A methionine set among leucines, on a helix of the target, was the most distinctive residue at this site. The target was a polyhydroxyalkanoic acid system protein from Gammaproteobacteria, possibly just one domain of it, and the binder was a 70-residue miniprotein. All structures and outcomes here were computed from a structural model, so they are plausible but have not been checked by experiment.

Target sequence: MAFRISLPGVTGALAGTGLHFLTAIQIESMSTIDIRSLHTLNHDAALIAADELAQDLAQKFAIDYGWDGDVIHFERPGVHGQIEVHDQRIEIRAHLGFLLIMLKPAIEQEIVRYLREHFGCDI

Starting binder: PPRRSSEGYNNEGVKGSPEERELALFEIIARPLRRFLAAGMSREAVEALVRGLARILEAPAFVDYAARVL

The predicted pose of the binder on its target:
Amino acid sequence: MAFRISLPGVTGALAGTGLHFLTAIQIESMSTIDIRSLHTLNHDAALIAADELAQDLAQKFAIDYGWDGDVIHFERPGVHGQIEVHDQRIEIRAHLGFLLIMLKPAIEQEIVRYLREHFGCDI
Amino acid sequence: PPRRSSEGYNNEGVKGSPEERELALFEIIARPLRRFLAAGMSREAVEALVRGLARILEAPAFVDYAARVL
């Protein structure tokens, strides 16, 4: 019984292409922020609120940001992201370098808090 | 509202000096590292994480910061 449970092929297969591929997929999903929500602000008010969120994130996480149309882009070494402001929806996406996964809960918590307080989002 | 689509990024409205913002980030990162130590991760392993994080962040000051607070 015990010998059949400890098949070395599991370790070998996990170290092979299959395990490497699954580990990479798991790491990418853990290193990605993807928050989407409806909002009820008019578009100009949404842009103002999004800019305030961007300032808060930049202050707390030492990230640079800038606008391109209705999209905010964030950048610093190890972090890339954006906020898309639509007429009735806001989308926030970020990719974190692997070791920066430990920042993900703090960044998400701040985004969710801000969306609840200033966009009226139910999340 | 500032709608700026120029080269580079513009943090004019962001509070705090760049140094103050960097320290705020370091404090956030240090919290899980302290938990790793408390959970029994070796100091050697945590020091390797600190060096890796400093490299990814391009923030070499994190090494000295972590040495003081961890």

The binder's long N-terminal loop ran along the target strand containing D64 and Y65. Its helix 1 crossed target F61 and A62 to reach L103 and that methionine, M102, while helix 2 lay against target L99 and L100. Each round mutated the working design, initially this starting binder, and was compared with it.

## Round 1: R21K

Binder R21, in helix 1, rested against target Q59 and A62. Changing it to lysine lowered predicted affinity sharply, and the model could no longer place the binder with confidence. Lysine keeps the positive charge and most of the reach, so the contacts offered no clear explanation. The mutation was dropped.

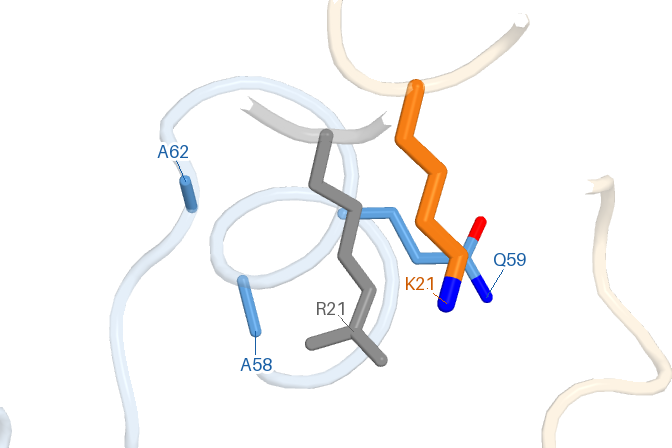
R21K near target A58, Q59 and A62, with the old side chain in gray, the new one in orange and target residues in blue. Dashes in these pictures mark polar contacts in a single prediction; only those that persist from model to model count as bonds in the text.

## Round 2: K15D

In the binder's long loop, K15 only grazed target Q59. Aspartate here was predicted to be deleterious and was not kept, even though it made fuller contact with Q59. The charge reversal may have been unwelcome near a target surface carrying several acidic residues.

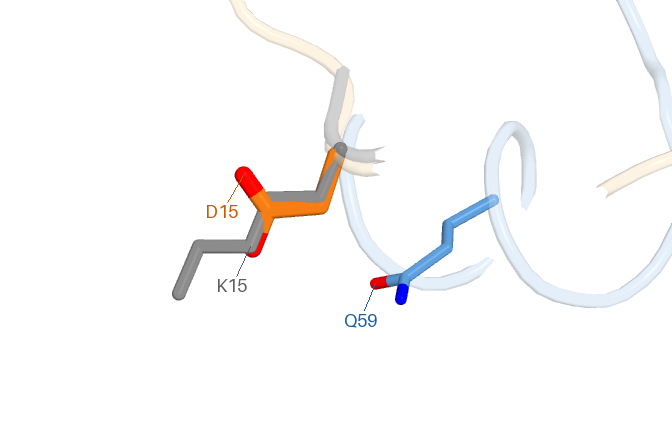
K15D beside target Q59.

## Round 3: L25I

Binder L25 extended from helix 1 onto target F61, A62 and L103. With isoleucine, predicted affinity fell steeply and no reliable binding arrangement emerged, so leucine stayed. The two are equally hydrophobic, but isoleucine branches next to the backbone, which suggested that shape mattered at this spot.

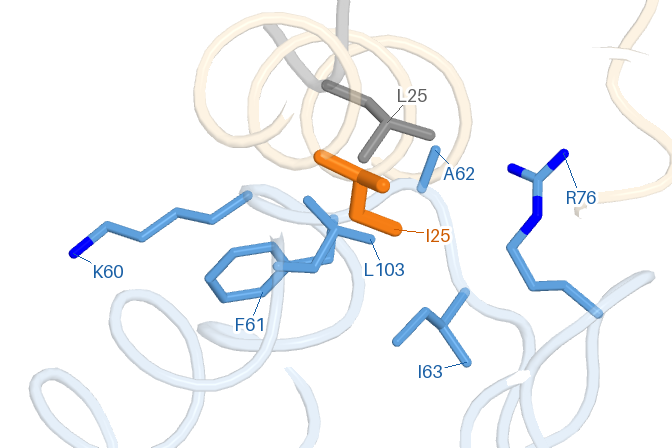
L25I, overlaid on the earlier pose, with target F61, A62 and L103.

## Round 4: E7R and P32E

The binder's loop residue E7 had no consistent target partner, while P32, in helix 1, touched target M102. Predicted affinity rose with the pair, and both mutations entered the working design.

R7 still had no regular partner, E32 kept the M102 contact, and binder F36 now reached M102 as well. Removing a proline may have let helix 1 settle more regularly against the methionine, although neither mutation was tested alone.

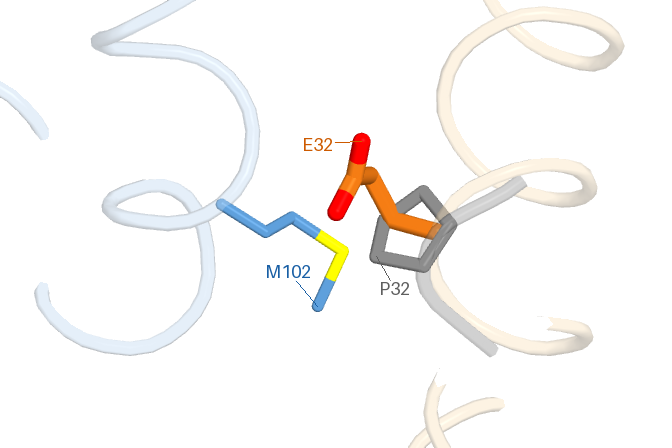
P32E next to target M102.

## Round 5: N10R and G52L

Binder N10 formed a main-chain hydrogen bond with the backbone of target Y65, and G52, in helix 2, brushed target L99. Together the mutations were predicted to be strongly deleterious, leaving the binder's placement uncertain, and were discarded. Arginine could in principle make the same backbone bond, so the cause may have been added bulk or altered loop geometry, with neither mutation singled out.

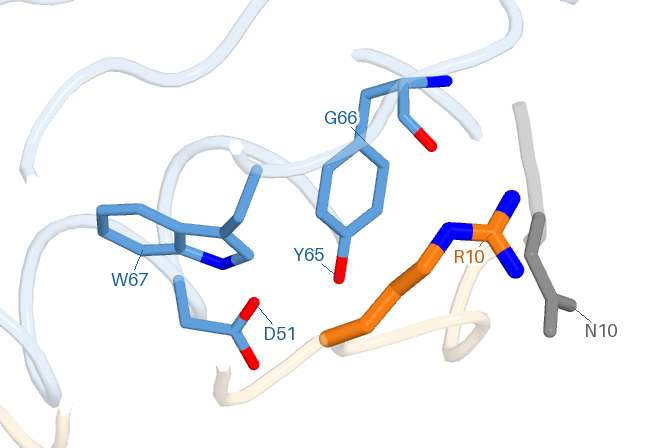
N10R, superposed on the earlier pose, near target D51, Y65 and W67.

## Round 6: P2I and I29Q

Near the binder's N-terminus, P2 lay against target L47 and W67, while I29 in helix 1 met target L103. Predicted affinity was much lower for this pair, which gave no dependable complex and was set aside. A polar amide facing a leucine was a plausible cause, but losing the rigid proline could also have contributed.

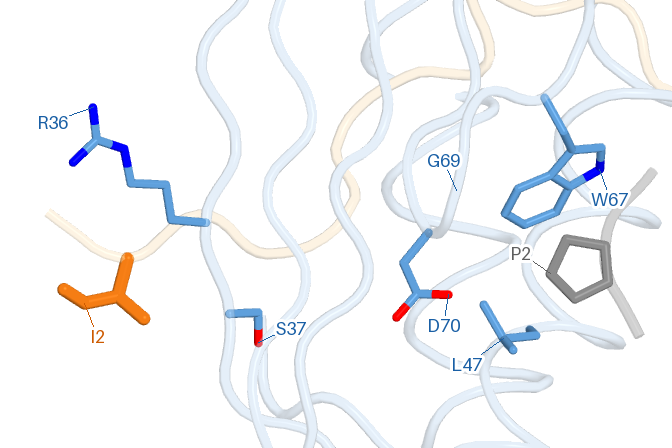
P2I, overlaid on the earlier pose, with target L47, W67 and D70.

## Round 7: N11R and E58L

Binder N11 hydrogen-bonded to target D64 and to the backbone of I63 and Y65. Binder E58, just past helix 2, touched target P77. Predicted affinity decreased greatly, the docking became uncertain, and both mutations were rejected. Arginine would struggle to reproduce the close-range bonding of a short amide, making N11R the likelier culprit, though it was not isolated.

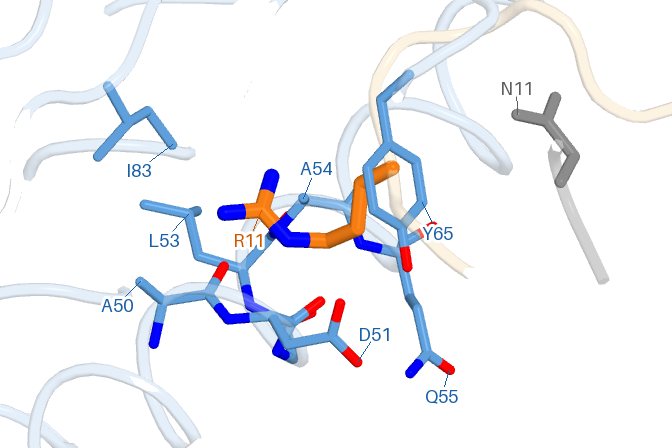
N11R, superposed on the earlier pose, among target D51, A54, Q55 and Y65.

## Round 8: I56E

In helix 2, binder I56 made hydrophobic contact with target L99 and L100. Replacing it with glutamate increased predicted affinity, and I56E joined the working design.

E56 lay against target G97 and L99 and hydrogen-bonded to the backbone of F98, L99 and L100. These residues begin a helix, where backbone NH groups lack their usual partners and the helix dipole favors negative charge. The carboxylate probably capped that helix end. This apparently outweighed the loss of contacts between binder L25 and target L103, and between binder E32 and target M102.

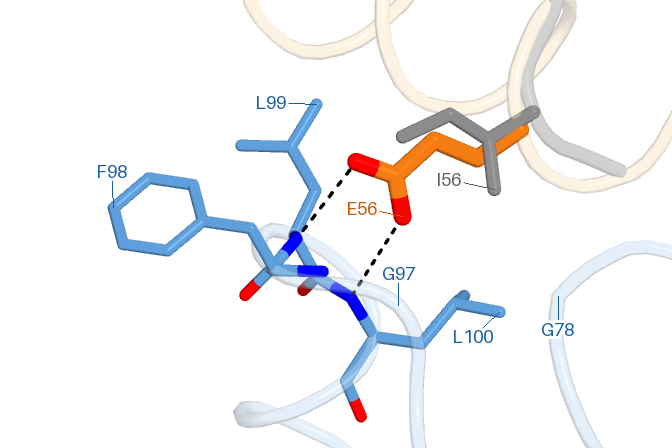
I56E with target G97, F98, L99 and L100.

## Round 9: L25Q

Binder L25 now touched target F61 and A62. Glutamine in its place was predicted to be highly deleterious, with no trustworthy pose, and was not adopted. Its polar amide presumably suited the phenyl and methyl groups poorly, and like isoleucine it lacked leucine's shape.

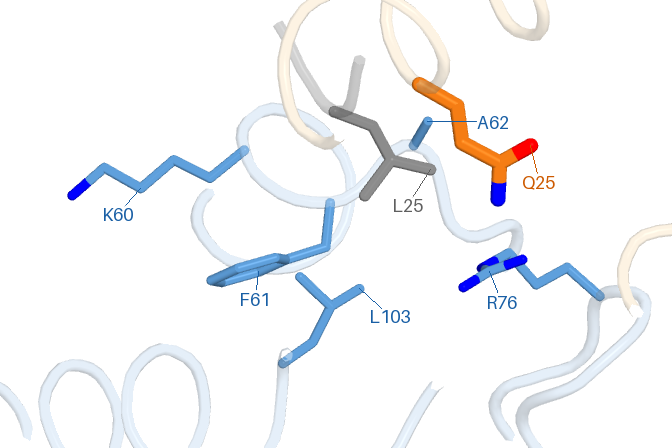
L25Q facing target F61, A62 and L103.

## Round 10: E58P

This round put proline at binder E58, the loop residue resting on target P77. Predicted affinity fell, so glutamate remained.

P58 still touched P77, but binder E56 lost its hydrogen bond to the backbone of target L100. Binder I29 shifted from target L103 to M102, which E32 also regained. Proline's restricted backbone may have pulled the nearby helix cap out of alignment.

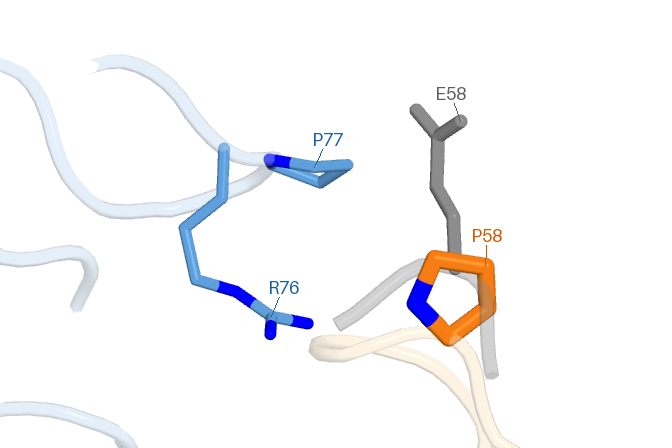
E58P beside target R76 and P77.

## Round 11: P2S and L25Y

By now binder P2 only skimmed target D51 and W67, while L25 still sat on target F61 and A62. The double mutant had far lower predicted affinity and was abandoned.

S2 made no lasting contact. Y25 kept F61 and A62 and also reached target R76 and L103, but binder V14 lost target Y65 and binder R21 lost A62. The larger ring may have displaced its neighbors, although a share for P2S could not be excluded.

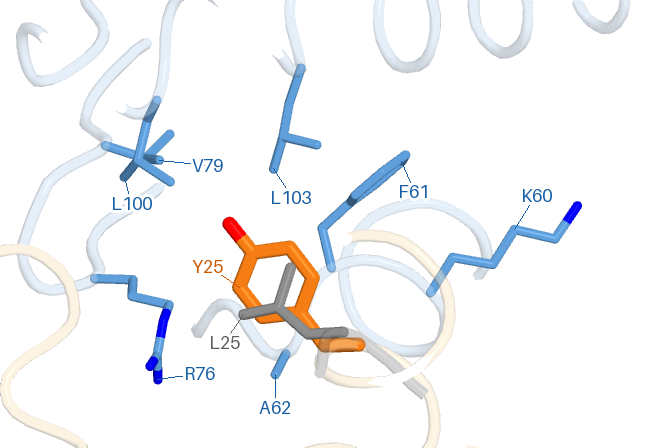
L25Y among target F61, A62, R76 and L103.

## Round 12: L33M and L49I

Binder L33, in helix 1, contacted target M102, and L49, in helix 2, lightly touched target L99. Predicted affinity decreased, and both leucines were retained.

M33 still met M102, I49 grazed L99 and M102, and binder L53 gained target L100. These contacts did not explain the decline, though either mutation might have disturbed packing between the binder's helices.

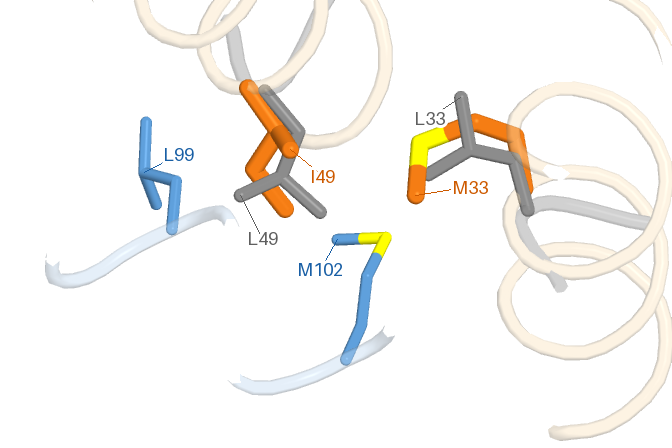
L49I and L33M near target L99 and M102.

## Round 13: V14A

From the long loop, binder V14 nestled against target Q55, A58, Q59 and Y65. Trimming it to alanine gave lower predicted affinity, so valine stayed. A14 managed only faint contact with Q55 and A58, although binder E32 regained target M102. A methyl group was probably too small to fill the space between the target's helix and strand.

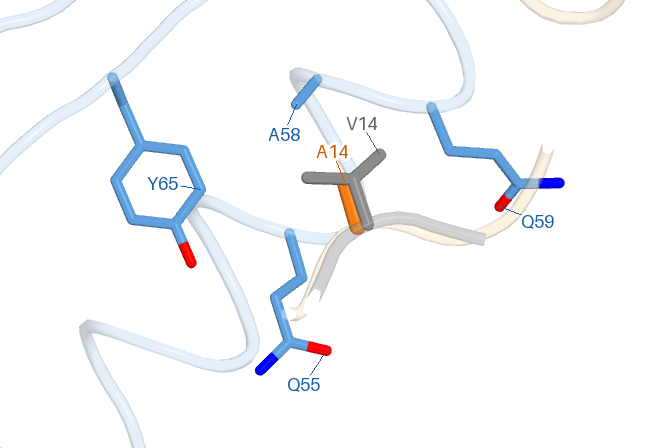
V14A with target Q55, A58, Q59 and Y65.

## Round 14: E58Y

Binder E58, against target P77, was next changed to tyrosine. The mutation was predicted to be neutral and was not carried forward. Y58 kept the P77 contact, and binder R3 picked up target L47. An aromatic ring can stack well on proline, but seemed to offer no net advantage here.

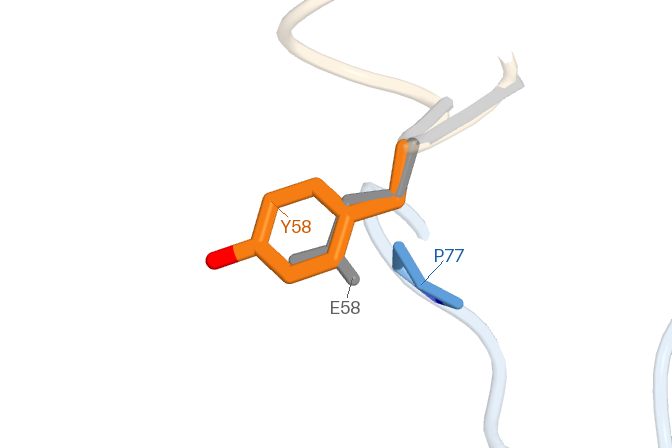
E58Y against target P77.

## Round 15: R21N

Asparagine replaced binder R21, whose partners were target Q59 and A62. Predicted affinity was essentially unchanged, and the working design kept arginine. N21 touched the same residues, suggesting that neither length nor positive charge was required. That left the large penalty for lysine unexplained.

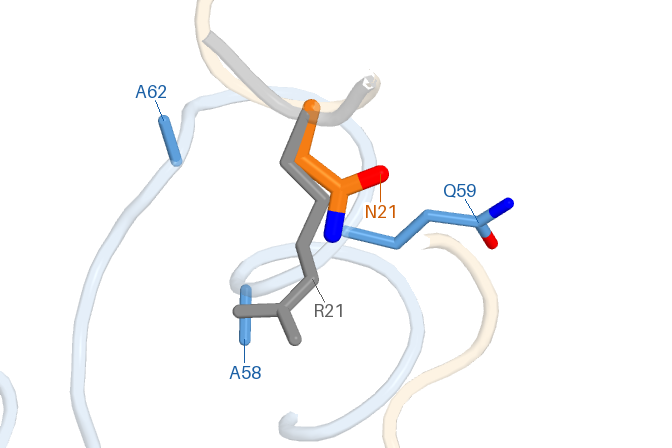
R21N near target A58, Q59 and A62.

## Round 16: L25F and L33P

Both mutations lay in binder helix 1, where L25 contacted target F61 and A62 and L33 contacted target M102. Predicted affinity fell drastically, no convincing complex was found, and the pair was dropped. Proline could have kinked the helix, while phenylalanine may have been too bulky for the leucine's place. Either might have been enough.

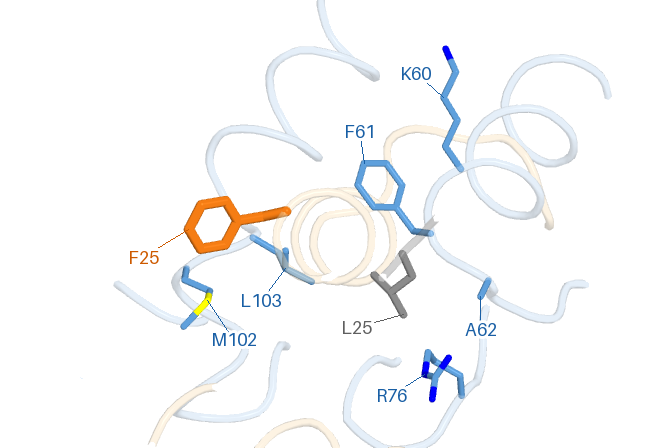
L25F, overlaid on the earlier pose, with target F61, A62 and L103.

## Round 17: E58D

Here binder E58, the neighbor of target P77, was shortened to aspartate. Predicted affinity stayed about level, and the working design was left alone. D58 also touched P77. Taken with tyrosine and proline, this suggested a position more sensitive to backbone freedom than to side-chain size or charge.

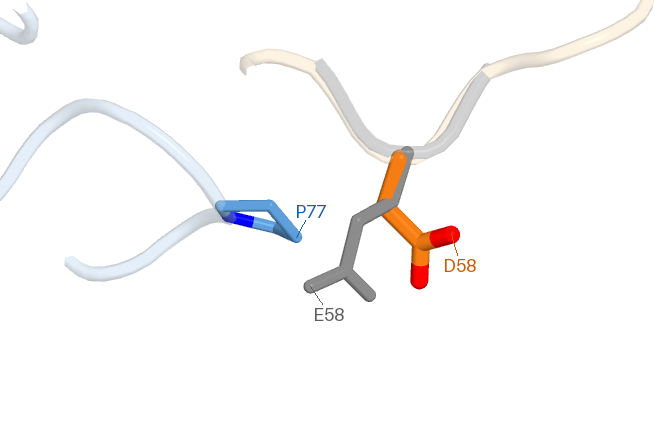
E58D next to target P77.

## Round 18: P1R

The binder's first residue, P1, made only glancing contact with target I48. Arginine was predicted to be neutral and was not taken up. It found no steady partner despite acidic target residues nearby, as might be expected of a mobile chain end.

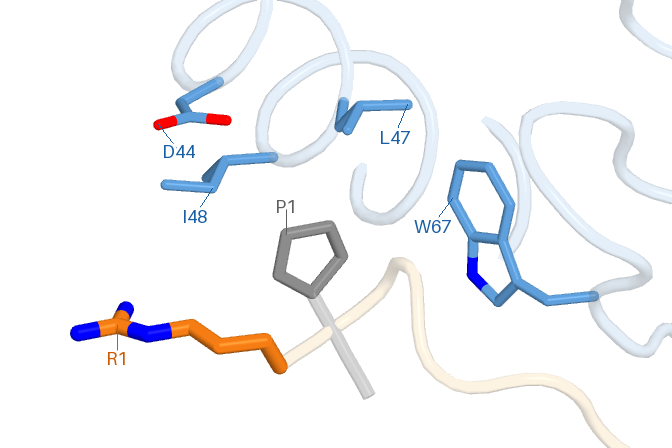
P1R with target D44, L47, I48 and W67.

## Round 19: K15L and L57D

Binder K15 brushed target Q59, while L57, in helix 2, lay on target L100 and hydrogen-bonded through its backbone to target R76. Predicted affinity was far lower, with the binder's position unresolved, and neither mutation was kept. Aspartate probably sacrificed hydrophobic packing and put a charge against L100, though K15L may have added to the cost.

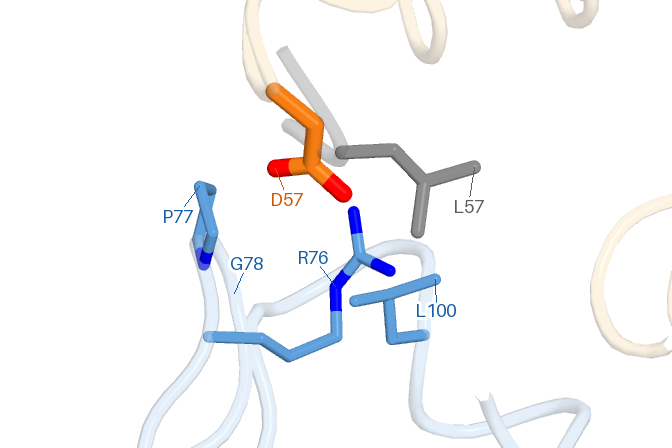
L57D, superposed on the earlier pose, near target R76, P77 and L100.

## What the target wants

The best design was the one reached in round 8, carrying E7R, P32E and I56E. Its interface was modelled with confidence, and its predicted affinity was much higher than the starting binder's.

Final binder: PPRRSSRGYNNEGVKGSPEERELALFEIIARELRRFLAAGMSREAVEALVRGLARELEAPAFVDYAARVL

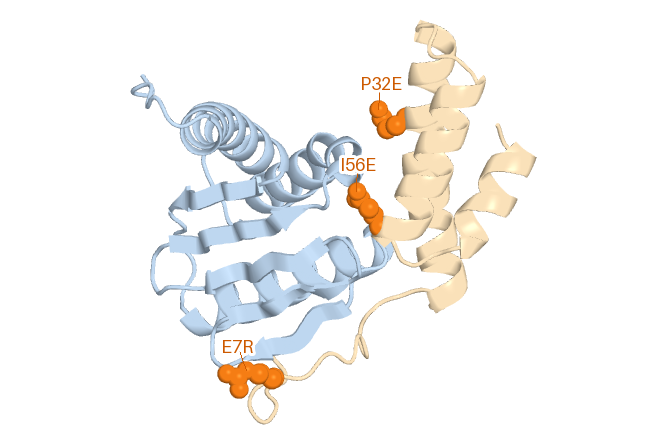
The whole final complex, with the target in pale blue, the binder in pale orange and side chains that differ from the start as orange spheres.

The predictions favored a glutamate at binder position 56 to cap the target helix at F98 to L100, the only gain traced to a single mutation. Around it, binder I29, L33, F36, L53 and L57 provided a hydrophobic face for target L99, L100, M102 and L103. Against target F61 and A62, the preference was for leucine at binder position 25, beside I28. Every variant that replaced it did much worse.

In the binder's loop, the predictions favored valine over alanine at 14 and keeping Y9, N10 and N11 along the target strand, although the asparagines were changed only in pairs with other mutations and Y9 was never varied. Binder positions 1, 21 and 58 allowed some latitude.

The substitutions to avoid were lysine at 21, aspartate at 15 and proline at 58. Paired mutations also argued, less firmly, against proline within helix 1 and against polar side chains at 29 and 57, where the binder faced the target's leucines.